# Designing a minibinder for an MpsC domain protein

The surface covered by the binder was a largely helical patch of a Na+-translocating membrane potential-generating system MpsC domain-containing protein from Bacillota. Leucines and methionines gave it a hydrophobic character, broken by tyrosines and charged side chains.

Target sequence: MTKSKKKLESELNEAFIKLHRDLIGRGPQEIKTYIVQDMIIARFKGVLTIEEKHLVNHQYGKKLVKQMRQVLREMYSQDFEKIVEQYTNCTVLSSHSDISTRMGERIEVFILDKNLEKLLD

Starting binder, 63 residues: VSEEVKKFVHLYFSAFLELEKDVDEGMKMLEKIYEKAKKSKNPGVQGIKELSKLSLKLVKARQ

This is the structural model for those sequences.
């Protein structure tokens, strides 16, 4: 019953999947979200399309895919931050992202204005 | 990010998702993206042009 940290992590997972699907047309295969101190760490797994997986086997294709994924992230970073703010009642001070073309995985780190983990403790 | 780049990014993802369902339709979408992107001077769109071109070559090679 009192799993507010795990409950919030699960709610964020579902909200992030929905937002990703609404904005891009496809959700990741899996999201794992962790609330750690004043950070939220979200791992988006299976984010590359099949064609992108072929492209990243070429050095030039890998660079192009990474560039395009960076643009996509810049287009929507604030939408993801708003989700975090809505669910946590914290302010996002900054967010950071990178994609691994080897794993087809994106990581996003949100830095919060409060130690959310302690607040949920 | 400019509205032009946003439009092309959406077109690009739509095409790649379509390739998973209907290769012929996905390739048609990529060809359209390439032809439209050629006309733009926006550097962000030029990256999408190159991605569409390379993807078309790789898809055709697999067919």
């Amino acid at each position: 019953m009192t799993k507010s940290k795990k409950k919030l992590e699960s709610e964020l997972n579902e909200a992030f999947i929905k937002l990703h699907r609404d904005l891009i047309g496809r959700g990741p295969q899996e999201i794992k979200t962790y609330i750690v101190q004043d950070m939220i760490i979200a791992r988006f797994k299976g984010v590359l399309t099949i064609e992108e997986k072929h492209l990243v086997n070429h050095q030039y294709g890998k660079k192009l895919v990474k560039q395009m994924r960076q643009v996509l992230r810049e287009m929507y970073s604030q939408d993801f931050e708003k989700i975090v703010e809505q669910y946590t009642n914290c302010t996002v001070l900054s967010s950071h992202s990178d994609i691994s073309t080897r794993m087809g995985e994106r990581i996003e780190v949100f830095i919060l204005d409060k130690n959310l983990e302690k607040l949920l403790d | 990010v400019s509205e032009e780049v946003k439009k092309f990014v959406h077109l690009y993802f739509s095409a790649f998702l379509e390739l998973e369902k209907d290769v012929d339709e996905g390739m048609k979408m990529l060809e359209k993206i390439y032809e439209k992107a050629k006309k733009s001077k926006n550097p962000g769109v030029q990256g999408i042009k190159e991605l569409s071109k390379l993807s078309l070559k790789l898809v055709k090679a697999r067919q």

Binder helix 1 laid V9, Y12, F13 and F16 across target L55, M68, L72 and M75, while helix 3 covered target L55, Y60, L64 and M68. Salt bridges joined binder E20 to target R26 and binder R62 to target E51.

All structures and binding effects described here were computed, and none was measured in a laboratory. Each trial was built on the best design so far and compared with it.

## Trial 1: E50F

The substitution E50F reduced predicted binding. In binder helix 3, the glutamate had rested against target L64. Phenylalanine kept that contact and reached target Y60, but the hydrogen bond from binder H10 to target Y76 disappeared, which may have outweighed the added packing.

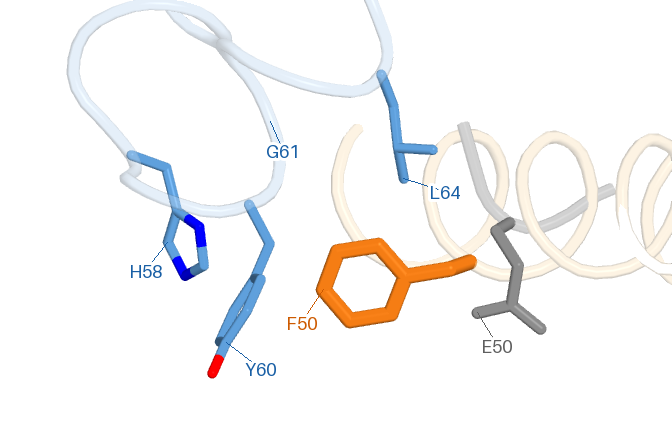
E50F beside target Y60 and L64, with the old side chain in gray, the new one in orange and target residues in blue. These views use one predicted model apiece and draw its polar contacts as dashes; the text counts only contacts that most of the models share.

## Trial 2: L17T

With L17T in helix 1, predicted affinity decreased sharply. Leucine had lain against the target loop at G25 and R26, whereas the shorter threonine only grazed G25. Binder F16 and L19 also lost contacts, suggesting that leucine helped seat this stretch of helix.

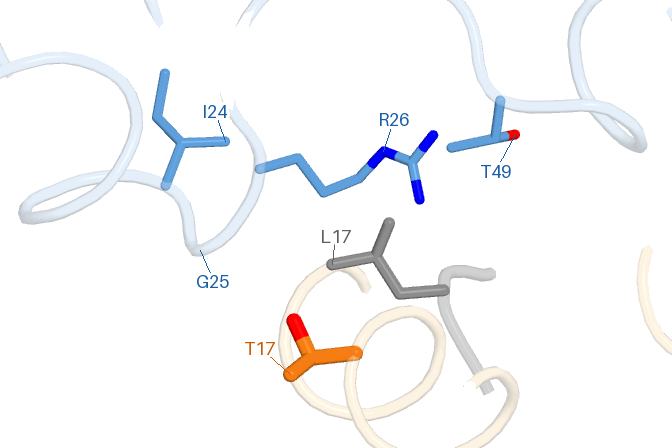
L17T near target G25 and R26.

## Trial 3: R62H

R62H, at the end of helix 3, was expected to hurt binding greatly. Arginine had formed a salt bridge with target E51 and leaned on target H54, and the variant could not be placed reliably. Histidine is shorter and mostly neutral, so it probably could not replace that charge pair.

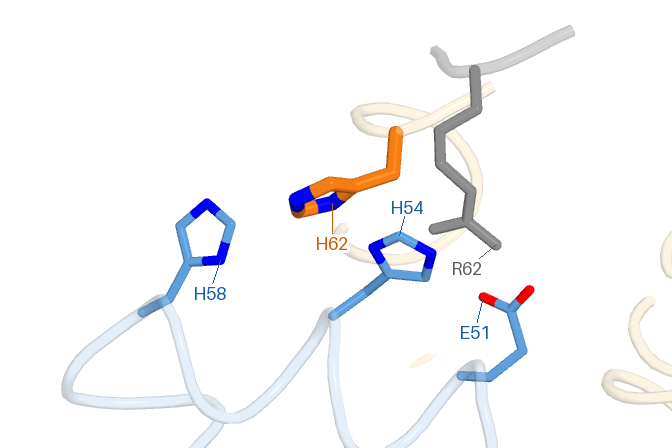
R62H with target E51 and H54.

## Trial 4: L19K, L51V and L54Y

Together, L19K, L51V and L54Y strongly reduced predicted binding. Binder L19 in helix 1 had touched target E51. In helix 3, binder L51 had covered target L55, L64 and M68, and binder L54 had met target L55 and Y60. No dependable pose emerged. Disturbed hydrophobic packing was a plausible cause, but no substitution could be singled out.

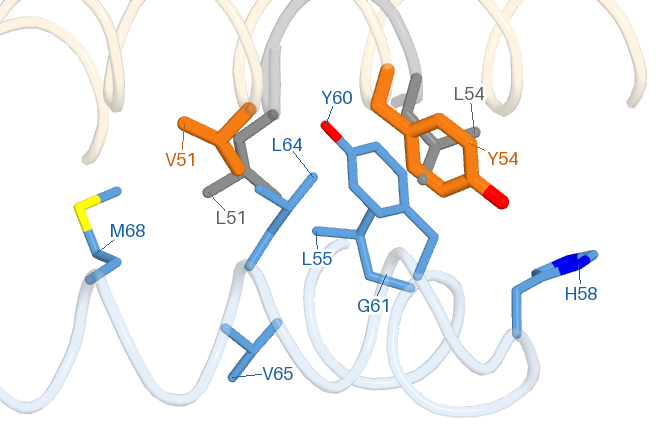
L54Y and L51V among target L55, Y60, L64 and M68.

## Trial 5: H10S

Predicted binding was essentially unchanged by H10S, which was not kept. The helix 1 histidine had hydrogen-bonded to target Y76, while serine only brushed target M75 and Y76. Either that bond contributed little, or new contacts from binder V5 and V9 to target V71 and L72 compensated.

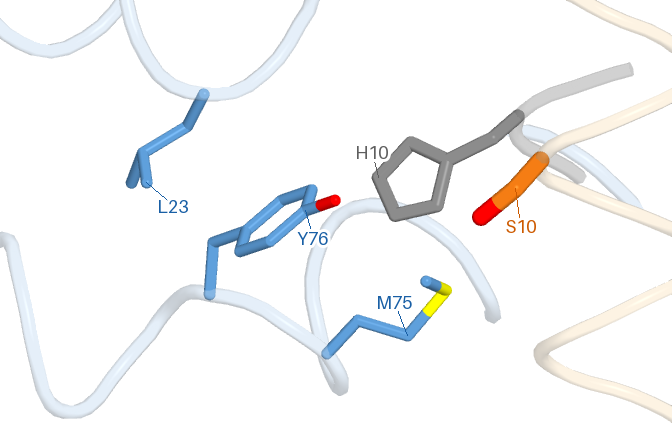
H10S next to target M75 and Y76.

## Trial 6: K6R

K6R improved predicted binding and was carried forward. Like lysine, arginine lay against target M75 from helix 1, but it also donated a hydrogen bond to that residue's backbone. Its longer reach and additional donor groups may have made this possible.

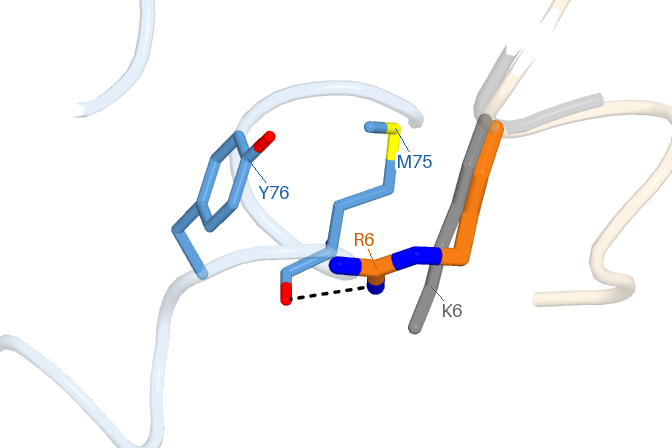
K6R alongside target M75 and Y76.

## Trial 7: V5Y, Y12R and R62Y

The variant with V5Y, Y12R and R62Y was predicted to bind far more weakly. In helix 1, V5 had scarcely reached target V71, and Y12 had rested on target M68. Binder R62 had paired with target E51. The new pose was uncertain, though both a charge beside methionine and the removal of a salt bridge could have contributed.

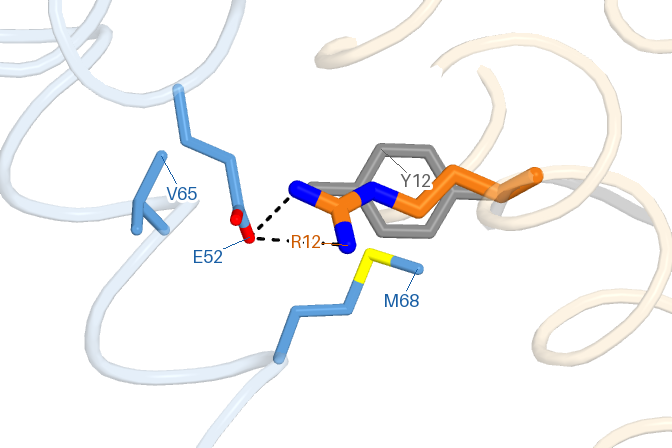
Y12R near target E52, V65 and M68.

## Trial 8: F16N, L54D and R62S

Predicted affinity decreased steeply with F16N, L54D and R62S. Binder F16 had spanned target T49, E51, E52 and L55, binder L54 had contacted target L55, H58 and Y60, and binder R62 had supplied its salt bridge. Smaller polar residues presumably weakened the hold of both helices, but there was no reliable pose to inspect.

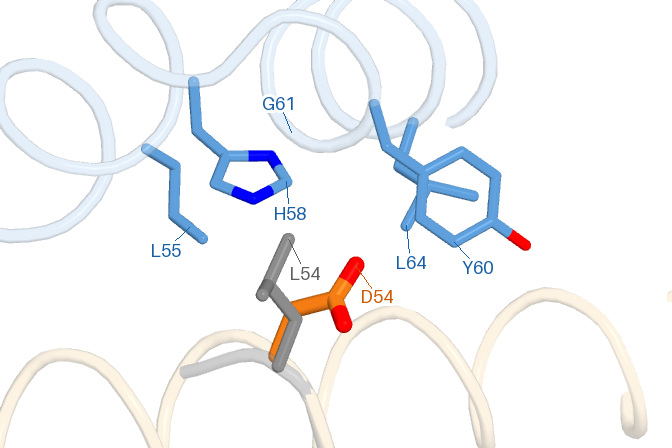
L54D near target L55, H58 and Y60, with the variant laid onto the earlier design's pose.

## Trial 9: R6M

R6M greatly reduced predicted binding. Methionine still touched target M75, but its side chain could not donate a hydrogen bond to the backbone there. The original lysine had also lacked that bond, so the size of the drop hinted that positive charge mattered as well.

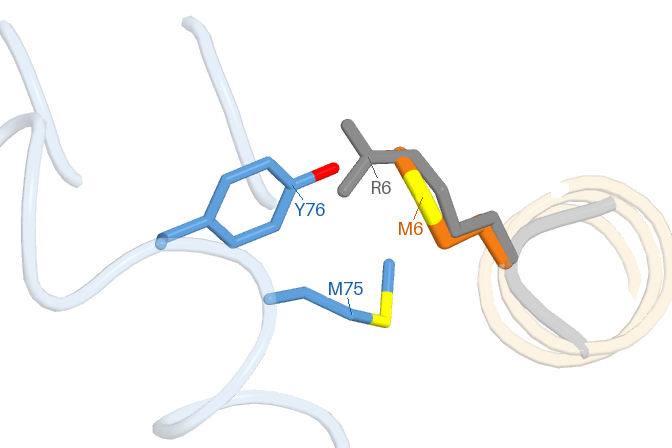
R6M beside target M75 and Y76.

## Trial 10: R62Y

On its own, R62Y was expected to hurt binding severely. Tyrosine could not reproduce the salt bridge to target E51, and the binder's placement became uncertain. This substitution was thus sufficient for a loss like that in trial 7, although the other two there were not necessarily harmless.

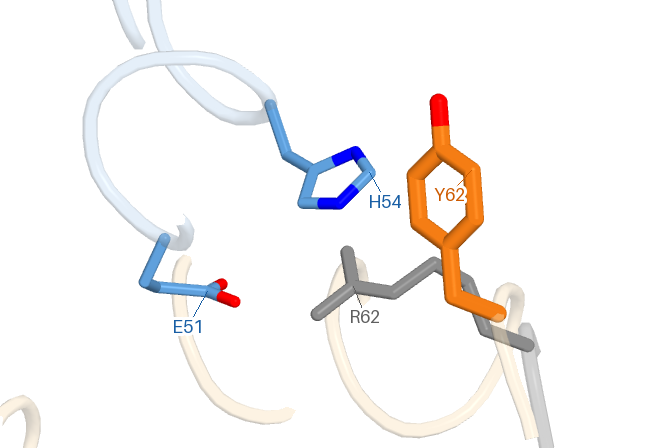
R62Y near target E51 and H54, with the variant superposed on the earlier design's pose.

## Trial 11: E50F

When E50F was repeated with binder R6 present, predicted affinity decreased sharply. Phenylalanine again added target Y60 to the contact with L64. However, binder R6 lost its hydrogen bond, and binder V1 left target E74 and M75. As in trial 1, a gain on helix 3 seemed to come at the expense of contacts near the binder's N-terminus.

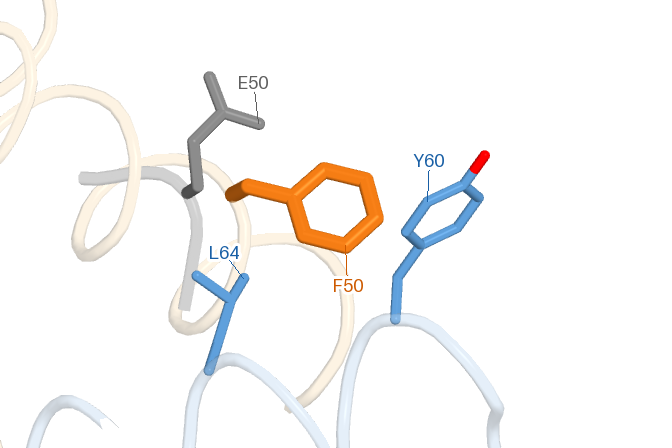
E50F with target Y60 and L64.

## Trial 12: H10Y, Y12M and G47I

With H10Y, Y12M and G47I, the binder was predicted to bind more tightly, and all three were carried forward. Binder Y10 retained the hydrogen bond to target Y76 and added packing against target M75. Binder M12 preserved the contact with target M68, which binder F13 and F16 now also reached. In helix 3, I47 met target Q67, where glycine had hardly touched the target. Fuller packing probably helped, but the individual contributions were not separated.

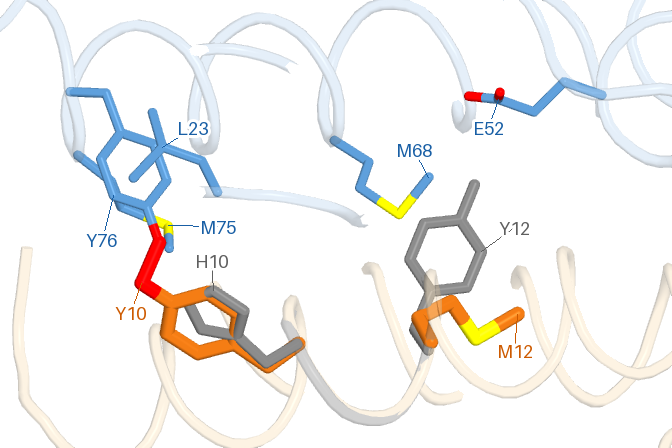
H10Y and Y12M with target M68, M75 and Y76.

## Trial 13: V1W

Predicted binding was much reduced by V1W. The N-terminal valine had sat against target V71, E74 and M75. Tryptophan instead lay among target I24, T49, E51, E52 and M68, with hydrogen bonds to both glutamates, and the binder adopted a different pose. The large ring may have competed with helix 1 for this patch.

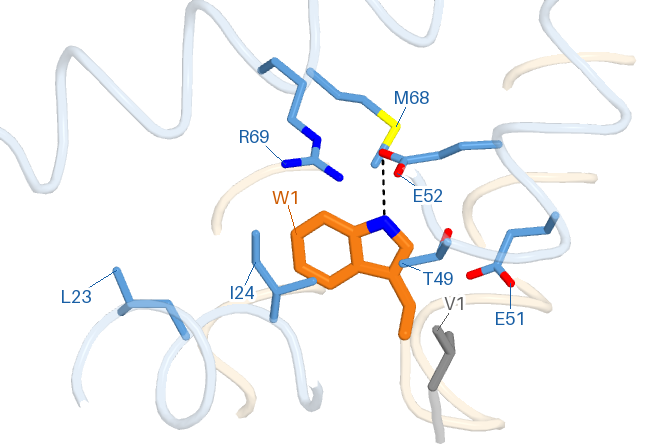
V1W among target I24, E51, E52 and M68, with the old binder laid onto the new pose.

## Trial 14: F13D

F13D caused a large decrease in predicted affinity. The helix 1 phenylalanine had nestled against target M68, R69 and L72. Aspartate formed salt bridges with target R26 and R69 but sat close to the negative target E52, and binder E20 lost its own bridge to R26. The new charge pairs apparently could not repay the repulsion and lost contacts.

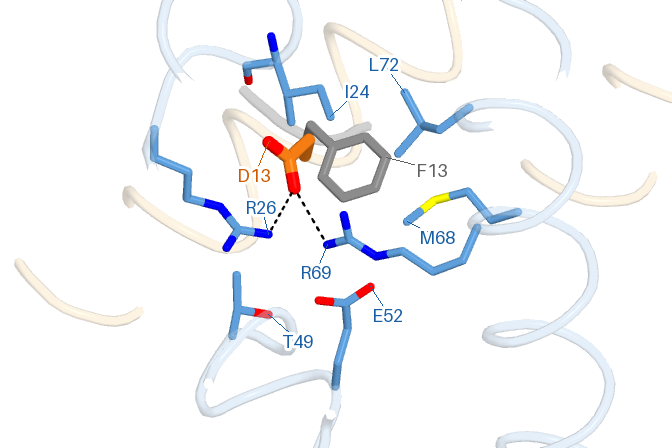
F13D amid target R26, E52, R69 and L72.

## Trial 15: F13Q, E50V and R62F

Combining F13Q, E50V and R62F was expected to hurt binding substantially. Binder Q13 touched target I24 and L72 but not M68 or R69. Binder V50 kept target L64 but lacked the hydrogen bond that glutamate by then made to target Y60. Binder F62 made no lasting contact in place of the salt bridge. Any of these losses could have mattered.

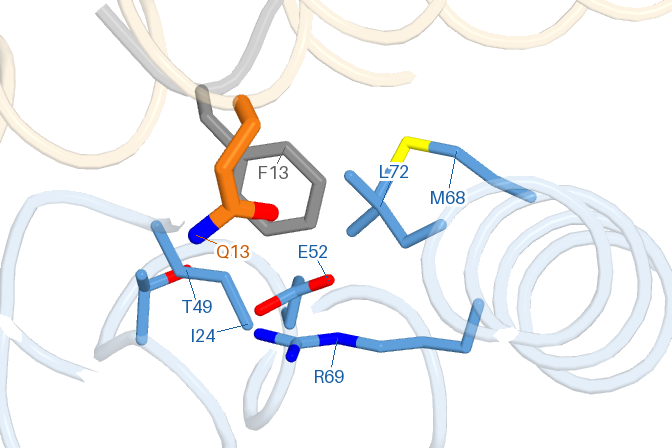
F13Q near target I24, M68, R69 and L72.

## Trial 16: V9R, I47V and L54S

V9R, I47V and L54S gave a design predicted to bind much more weakly. Binder position 9 exchanged target M75 for M68, V71 and a hydrogen bond to Q67. On helix 3, the smaller V47 and S54 no longer held target Q67, L55 and H58. Binder R6 gained a salt bridge to target E74, but both it and V1 left target M75. The lost packing probably outweighed the new polar bonds.

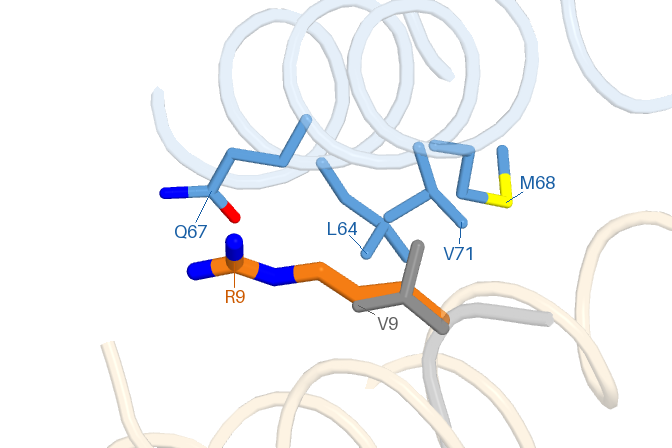
V9R beside target Q67, M68 and V71, with the old binder superposed on the new pose.

## The final design

The best design overall came from trial 12 and carried K6R, H10Y, Y12M and G47I. Its predicted binding was greatly improved over the start, and its interface was modelled with confidence. Binder R6 still touched target M75, although the backbone hydrogen bond was no longer seen.

Final sequence: VSEEVRKFVYLMFSAFLELEKDVDEGMKMLEKIYEKAKKSKNPGVQIIKELSKLSLKLVKARQ

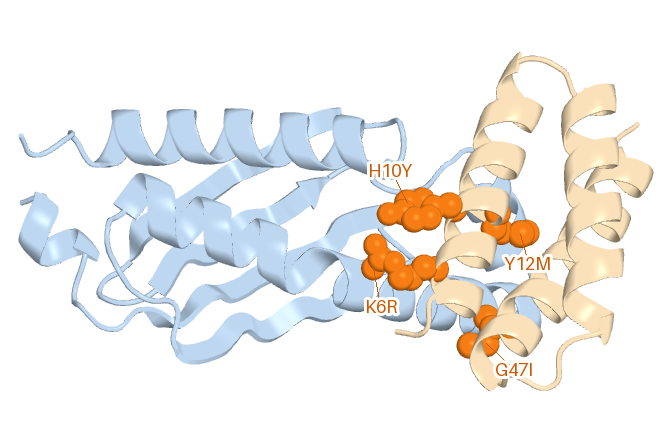
The final complex, with the target in pale blue, the binder in pale orange and side chains that differ from the start as orange spheres.

## What this target wants from a binder

The predictions favored broad hydrophobic coverage of target L55, L64, M68, L72 and M75. Binder V9, F13, F16, I48, L51 and L54 supplied much of it, with L17 against the target loop. Support was most direct for a bulky nonpolar residue at binder positions 13 and 17, which were changed alone.

Arginine was favored at binder position 6, against target M75, and at position 62, opposite target E51. Binder E20 provided the complementary charge for target R26. Binder Y10, M12 and I47 were favored as a set, although position 10 had also tolerated serine.

The predictions argued against replacing binder R62, putting aspartate at 13, or shrinking packing residues to polar ones. They also disfavored methionine at 6, tryptophan at 1 and phenylalanine at 50. Both aromatic substitutions gained local contacts while disturbing the interface elsewhere.